Nanobody design against the YpoC-like domain-containing protein of Heyndrickxia ginsengihumi

Target sequence, possibly one domain of the full protein: MEVMIPQSLQHPLFFSSSTIAVNFESKSLSARGYFPYEIQYEHHLSKETPWVKEHEEAYLSQYITYWQQLYHVLYQRFQKREKNVQHELIEGIAIFLSLLFWSNHKRVVLQDLSTEIAALETVPVNIEERLHYILQRPTSFSSFMQLTELIQEQQKHRARKLTIEKIKDQ

Starting nanobody: QVQLVESGGGLVQPGGRLRLSCAASGFTTSDVFTQWYRQSPGTERELVAAITSSGTSTDYGDSVKGRFTISRDNAKTTVYLEMNSLKPEDTATYYCSAMGEGLVYWGRGTQVTVSS

Computed backbone of the complex, before any changes:
Amino acid sequence: MEVMIPQSLQHPLFFSSSTIAVNFESKSLSARGYFPYEIQYEHHLSKETPWVKEHEEAYLSQYITYWQQLYHVLYQRFQKREKNVQHELIEGIAIFLSLLFWSNHKRVVLQDLSTEIAALETVPVNIEERLHYILQRPTSFSSFMQLTELIQEQQKHRARKLTIEKIKDQ
Amino acid sequence: QVQLVESGGGLVQPGGRLRLSCAASGFTTSDVFTQWYRQSPGTERELVAAITSSGTSTDYGDSVKGRFTISRDNAKTTVYLEMNSLKPEDTATYYCSAMGEGLVYWGRGTQVTVSS
Repeated sequence: MEVMIPQSLQHPLFFSSSTIAVNFESKSLSARGYFPYEIQYEHHLSKETPWVKEHEEAYLSQYITYWQQLYHVLYQRFQKREKNVQHELIEGIAIFLSLLFWSNHKRVVLQDLSTEIAALETVPVNIEERLHYILQRPTSFSSFMQLTELIQEQQKHRARKLTIEKIKDQ
Repeated sequence: QVQLVESGGGLVQPGGRLRLSCAASGFTTSDVFTQWYRQSPGTERELVAAITSSGTSTDYGDSVKGRFTISRDNAKTTVYLEMNSLKPEDTATYYCSAMGEGLVYWGRGTQVTVSS
């Protein structure tokens, strides 16, 4: 299926064209267009809203499971000095961006990313500098380690927020 | 319980050299990737160097490339940072960090001061 990438998601790391062929039923995040829920919502192809507080946990849990698979592949490839790491790192970056925005109850916006991140309430320490490093070096071993830490930090923020919400509901 | 213990910091004159060590313990496996960061007061932390558990891949920050060398002891879970041609700008707290089984851990740091 061919879809136009929304202006809000235009970013050269993920898309080389404004129209892409996607398979939303794929297990591969790249084949689903990296941000499949935002793309489908903008095109009225789905009513799924992972950025809504009551929905986030199920979708993020699936993404973290996929990240664990990518992490294992990346770890082995860096260990063996294999150079075919860019595809998995880019998918990992897409997972982190979804985790970052959805845990702040917002859809992913990549157009003017620095401004959008500055508006988020709950982010890892020094997020702009750390993410900038990774986006400029999507094949580097250091980017893999920093991405892993960013995901871990944002998950800790999520876990803390869930605990606080549970106390309030009691 | 995971512990990372840095050692080898100290005071040195410009142009001098130091060797930092990072000893890791408490991991369920010795298969961990290790990195060095540094931070000066009022600044953000900066990547210095990184190495895979096998030692086959390394990475360096632009400011230290060619002057610093990261290595590891194959018989131990100990990682070294050889620092040569030290400059006043290298003055910082140096932190060891290790990644294994999807988690990242930090040491408490060791101070390096480069001053005449």

The structures and binding outcomes described here all come from a prediction model, not from experiment. Residues are numbered sequentially along each chain, without an antibody numbering scheme, and every change is to the nanobody.

The starting design sits on a mostly helical surface. F33 in CDR1 and M99 in CDR3 share an aromatic-rich target patch that includes Y71, Y75, F78, F141, F144 and M145. CDR2 forms hydrogen bonds around target Q79 and the loop residue R81. From the framework, R45 makes a salt bridge and W106 a hydrogen bond with target E149. This design is the first lead.

Round 1. The changes are F33->I and L103->Y. F33 rests against target Y75, F78, Q79, F141, F144 and M145, while L103 in CDR3 grazes target Q152. The variant is far less likely to bind, by the model, and has no reliable pose. Isoleucine may fill the aromatic patch less well than a flat ring, though neither change is tested alone.

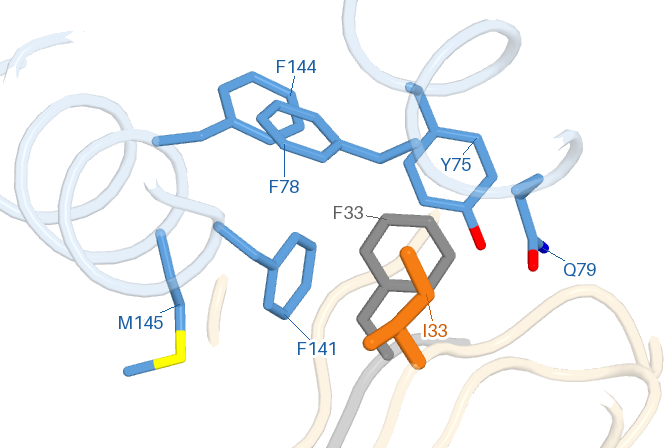
F33->I beside target Y75, F78, F141 and F144, with the old side chain gray, the new one orange and the target blue. Only one of the repeated predictions is pictured each time, with dashes for its possible hydrogen bonds; some don't hold up in repeat predictions, and the text doesn't count them.

Round 2. S54->H, M99->V and L103->S come together. S54 hydrogen-bonds to target Q79, M99 lies against target Y71, F144, M145 and T148, and L103 is peripheral. The modelled interaction gets much weaker, leaving no trustworthy placement. Valine's shorter reach is one possible cause among the three changes.

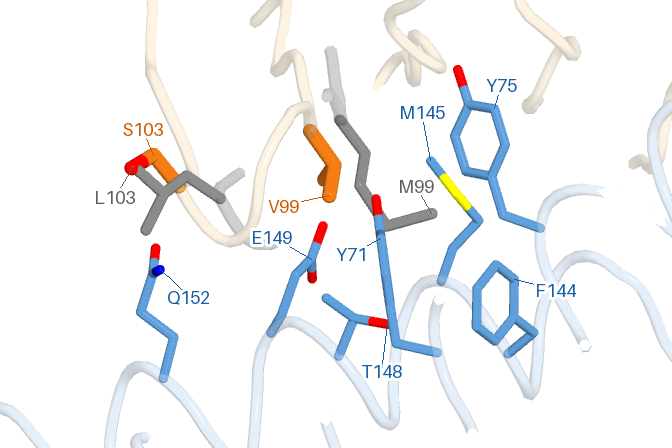
M99->V and L103->S near target Y71, F144, M145 and Q152.

Round 3. Next come D31->V, S57->Y and E101->D, one in each CDR. D31 hydrogen-bonds to target Y75 and Q79, S57 bonds to the backbone of target F78, and E101 brushes target Y71. The result is far inferior by the score, and its pose is uncertain. Valine cannot make aspartate's side-chain bonds, but no contacts are available to identify the cause.

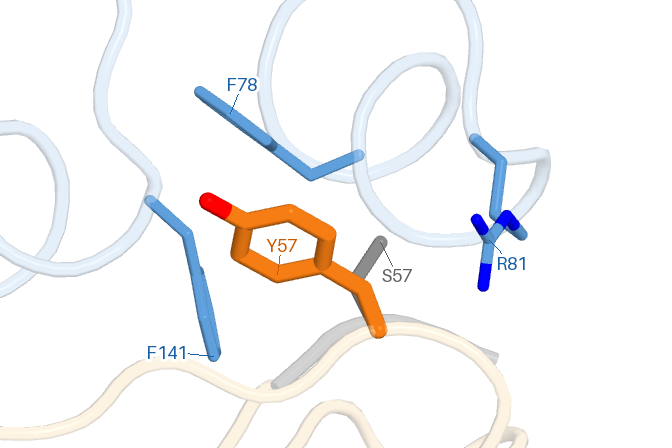
S57->Y laid onto the earlier design's pose, with target F78, R81 and F141.

Round 4. D31->E and S57->Q lengthen the side chains that bond to target Y75 and Q79 and to the target F78 backbone, respectively. Predicted binding is about level, and the current lead stays. E31 keeps its backbone bond and packing with target Y75 but loses the side-chain bonds. Q57 settles against target R81, and nanobody S53 gains a bond to target Y75. Gains and losses may cancel.

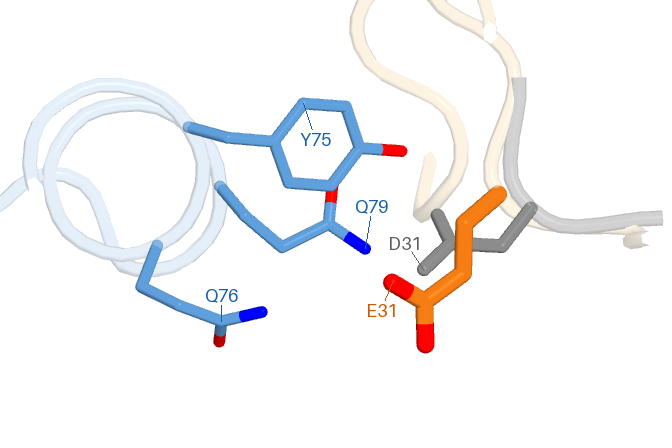
D31->E beside target Y75, Q76 and Q79.

Round 5. This round combines V32->L, S57->D and M99->Q. V32 skims target Y75, S57 bonds to the target F78 backbone, and M99 sits in the hydrophobic patch. By the model, binding becomes far less likely, with no dependable pose. Glutamine's polar amide may suit that patch poorly, though the other changes could contribute.

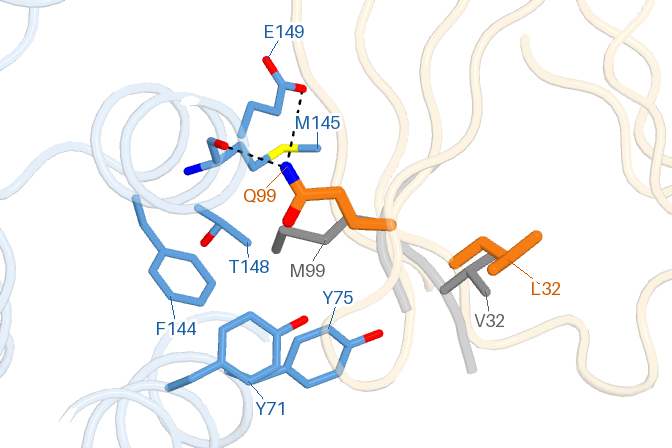
M99->Q and V32->L among target Y71, Y75, F144 and M145.

Round 6. The changes are F33->I, T34->M, T52->L and E101->L. F33 occupies the aromatic patch and T52 leans on target F141, while T34 and E101 lightly touch target M145 and Y71, respectively. The modelled interaction weakens sharply, and no clear pose emerges. Sharing F33->I with round 1 strengthens the suspicion that the ring matters, without proving it.

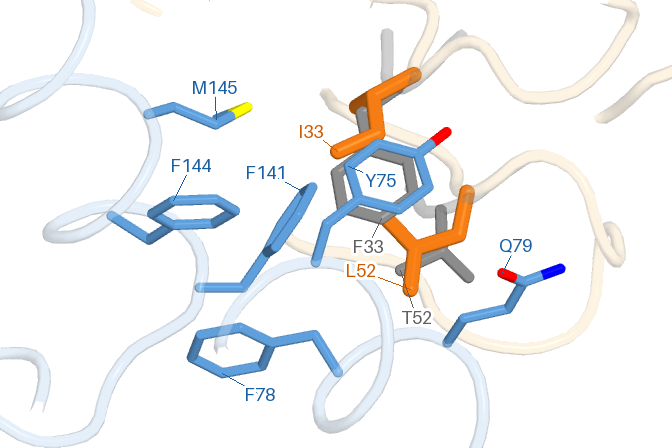
F33->I and T52->L near target Y75, F78, Q79 and F141.

Round 7. T29->S, S57->Y and L103->R are made together. T29 in CDR1 has no lasting contact, S57 bonds to the target F78 backbone, and L103 grazes target Q152. The variant is superior by the score and becomes the current lead, with all three changes. Y57 lies against target F78, R81 and F141, while S29 and R103 add no real contact. The ring plausibly extends the aromatic cluster, although round 3 shows that it cannot guarantee a gain.

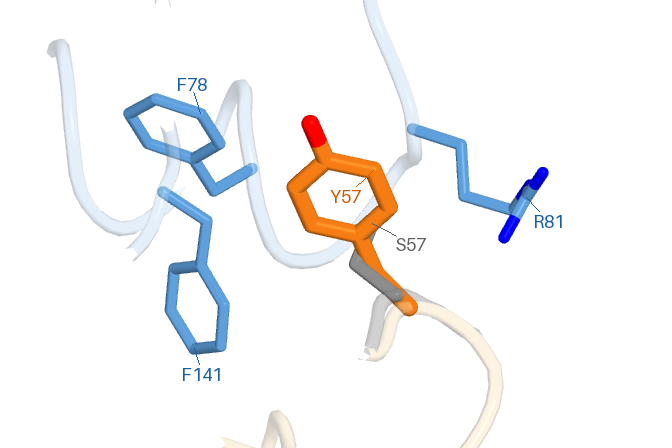
S57->Y with target F78, R81 and F141.

Round 8. V32->D is joined by G55->S and T58->I in CDR2. The V32 backbone now bonds to target Y75, whereas G55 and T58 have no persistent contact. This design is much less likely to bind, by the model, and cannot be placed with confidence. Glycine may permit a turn that serine strains, but contacts offer no explanation.

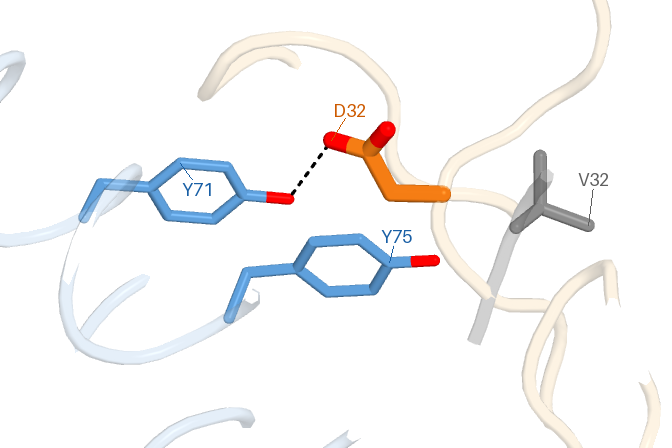
V32->D beside target Y71 and Y75.

Round 9. The changes are I51->M, S54->N and G102->A. I51 brushes target F141, S54 hydrogen-bonds to target Q79, and the G102 backbone bonds to target Y71. The modelled interaction gets stronger, and all three carry forward. A102 keeps its bond and adds packing on target Y71. N54 both bonds to and rests on target Q79, M51 stays marginal, and nanobody T52 now meets target F78. A slightly closer fit in several places may account for the gain.

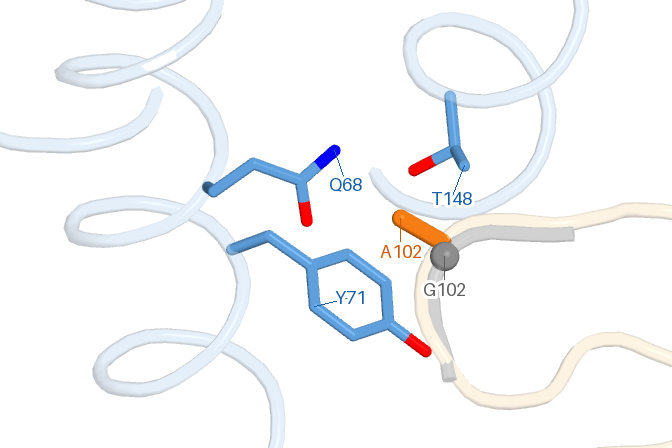
G102->A near target Q68, Y71 and T148.

Round 10. V32->D and T58->I return, with T52->S and E101->N. The backbones of V32 and E101 bond to target Y75 and Y71, respectively, T52 touches target F78 and F141, and T58 has no stable contact. Binding is more likely, by the model, and this becomes the current lead. D32 accepts a hydrogen bond from target Y71 and nestles against Y71 and Y75, while nanobody D31 loses its hold on target Y75. S52 meets target Q79, the I58 backbone bonds to target R81, and N101 makes only glancing contact. Nanobody Q35 reaches target F141, and framework Y37 engages target S142 and M145. The interface seems to reseat, so no single change earns the credit. The contrast with round 8 points to G55->S or the different background as the trouble there.

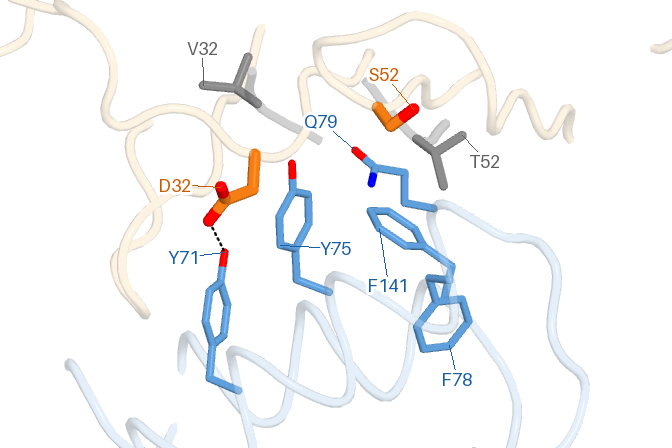
V32->D and T52->S among target Y71, Y75, F78, Q79 and F141.

Round 11. D31->P and G100->L alter one residue that no longer holds the target and one that skims target Y71. By the score the variant is superior, and it takes over as the current lead. Neither new side chain adds contact, but nanobody S53 gains hydrogen bonds to target Y75 and Q79. Nanobody R103 also approaches the like-charged target K156. Stiffer loops might help, although the contacts do not settle this.

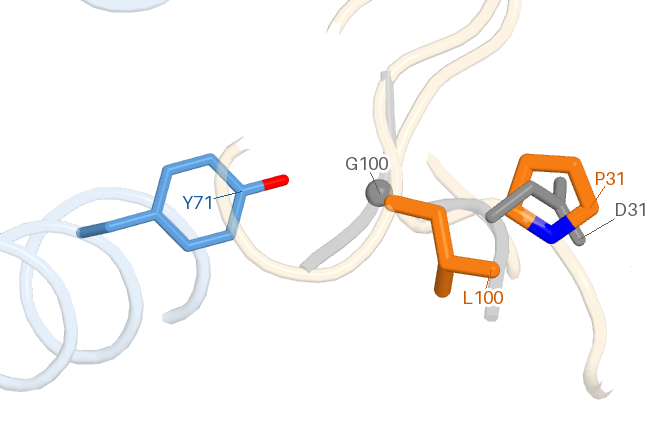
G100->L and D31->P with target Y71.

Round 12. The changes are D32->E, M99->I and L100->Q. D32 holds target Y71 and Y75, L100 grazes target Y71, and M99 spans target Y71, F141, F144, M145 and T148. The modelled interaction gets weaker, so the current lead stands. E32 and Q100 reproduce the old contacts, but I99 reaches only target Y71 and M145. Nanobody Q35 loses target F141, and Y37 its bond to target S142. The shorter, branched isoleucine probably leaves the patch underfilled.

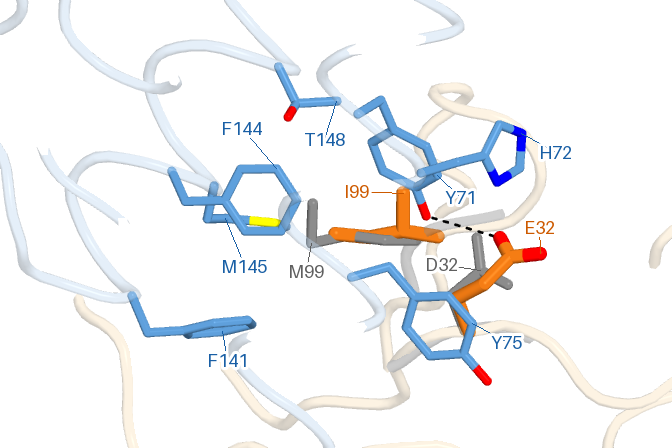
M99->I and D32->E near target Y71, Y75, F141, F144 and M145.

Round 13. D32->Y, S52->A, Y57->H and A102->P come together. D32 bonds to target Y71, which A102 also touches. S52 meets target Q79, and Y57 covers target F78, Q79 and F141. The design is far inferior by the score and lacks a credible pose. Tyrosine may crowd position 32, histidine offers less hydrophobic surface, and proline restricts CDR3, but these possibilities cannot be separated.

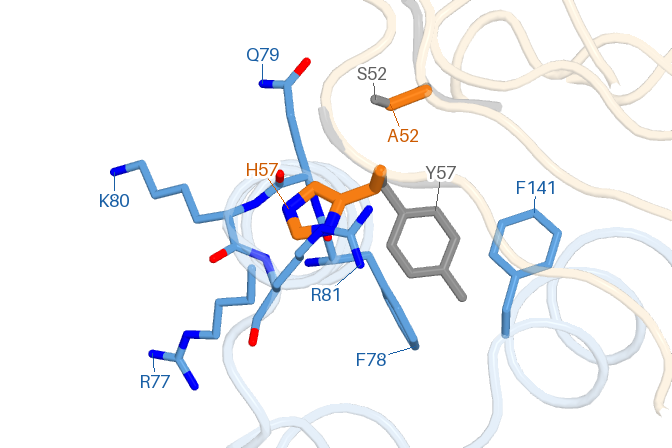
Y57->H and S52->A laid onto the earlier design's pose, with target F78, Q79, R81 and F141.

Round 14. S52->N, N54->S and T56->S all fall in CDR2. S52 rests on target Q79, N54 bonds to it, and T56 bonds to its backbone and to target R81. Predicted binding is essentially unchanged, and the current lead remains. N52 gains a bond to target Q79, while S54 disengages and S56 keeps only light contact. Nanobody F33 exchanges target F78 and F144 for Q79, S53 loses its bond to target Y75, and I58 bonds to target R81. This polar edge appears to accept alternative bonding patterns.

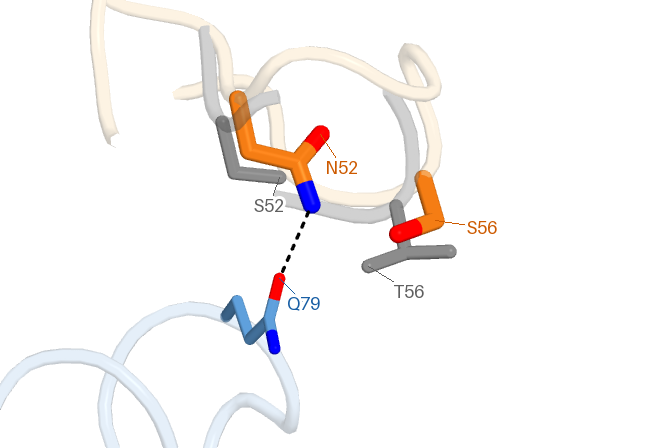
T56->S and S52->N beside target Q79.

Round 15. M99->T, R103->Y and V104->Q alter CDR3. M99 spans the hydrophobic patch, R103 sits near target K156, and V104 lies on target M145, T148 and E149, with a backbone bond to Q152. The modelled interaction is about as strong as before, so these changes are not kept. T99 touches only target Y71, and nanobody Q35 and Y37 lose contacts. However, Y103 rests on target Q152 and K156 and hydrogen-bonds to K156, while Q104 bonds to the target M145 backbone. These additions, with the charge repulsion removed, may offset the lost packing.

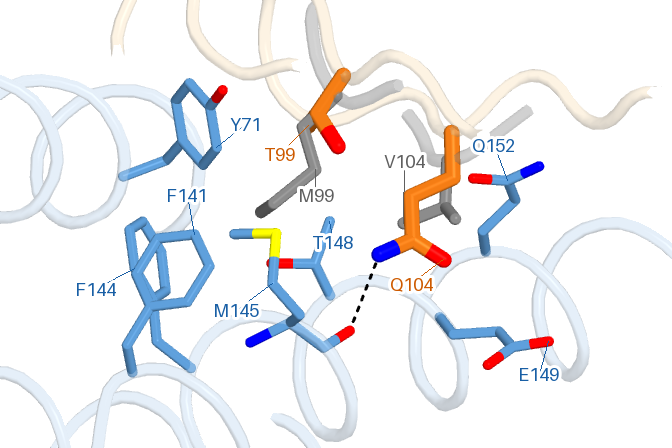
M99->T and V104->Q near target Y71, M145, T148, E149 and Q152.

The best design overall comes from round 11 and carries the changes of rounds 7, 9, 10 and 11. It is far superior to the start by the score, and its predicted interface is confident.

Final nanobody: QVQLVESGGGLVQPGGRLRLSCAASGFTSSPDFTQWYRQSPGTERELVAAMSSNGTYIDYGDSVKGRFTISRDNAKTTVYLEMNSLKPEDTATYYCSAMLNARVYWGRGTQVTVSS

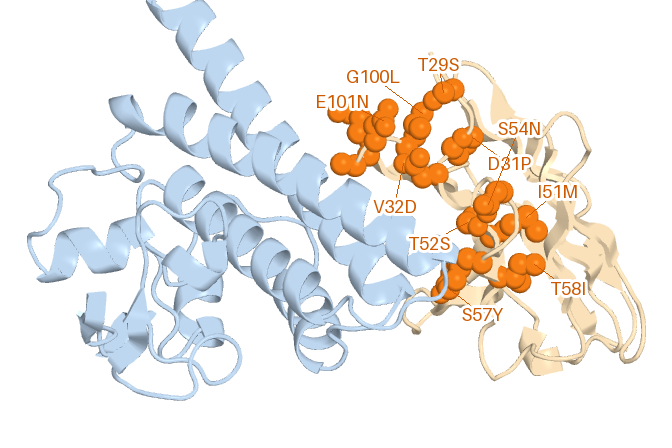
The final complex, with the target pale blue, the nanobody pale orange and side chains that differ from the start as orange spheres.

For this target, the predictions favor broad hydrophobic coverage of its Y71, Y75, F78, F141, F144 and M145. Nanobody F33 and Y57 provide aromatic rings, M99 a long flexible side chain, and A102 and V104 small nonpolar ones. Around them, the model favors hydrogen-bonding groups: an acid at 32 for target Y71, and compact polar residues at 52, 53, 54 and 56 around target Q79 and R81. Framework Y37 serves target S142, while R45 and W106 hold target E149. The predictions argue for caution about removing the F33 ring, replacing G55, or putting a bulky ring at 32 or proline at 102. They also discourage shorter or polar residues at 99 without compensating contacts. Nanobody E44, R45 and R103 remain near the like-charged target E129, R130 and K156, respectively, and Y103 with M99 retained is an untested way to relieve the last of these. Every round combines changes, so these preferences remain inferences.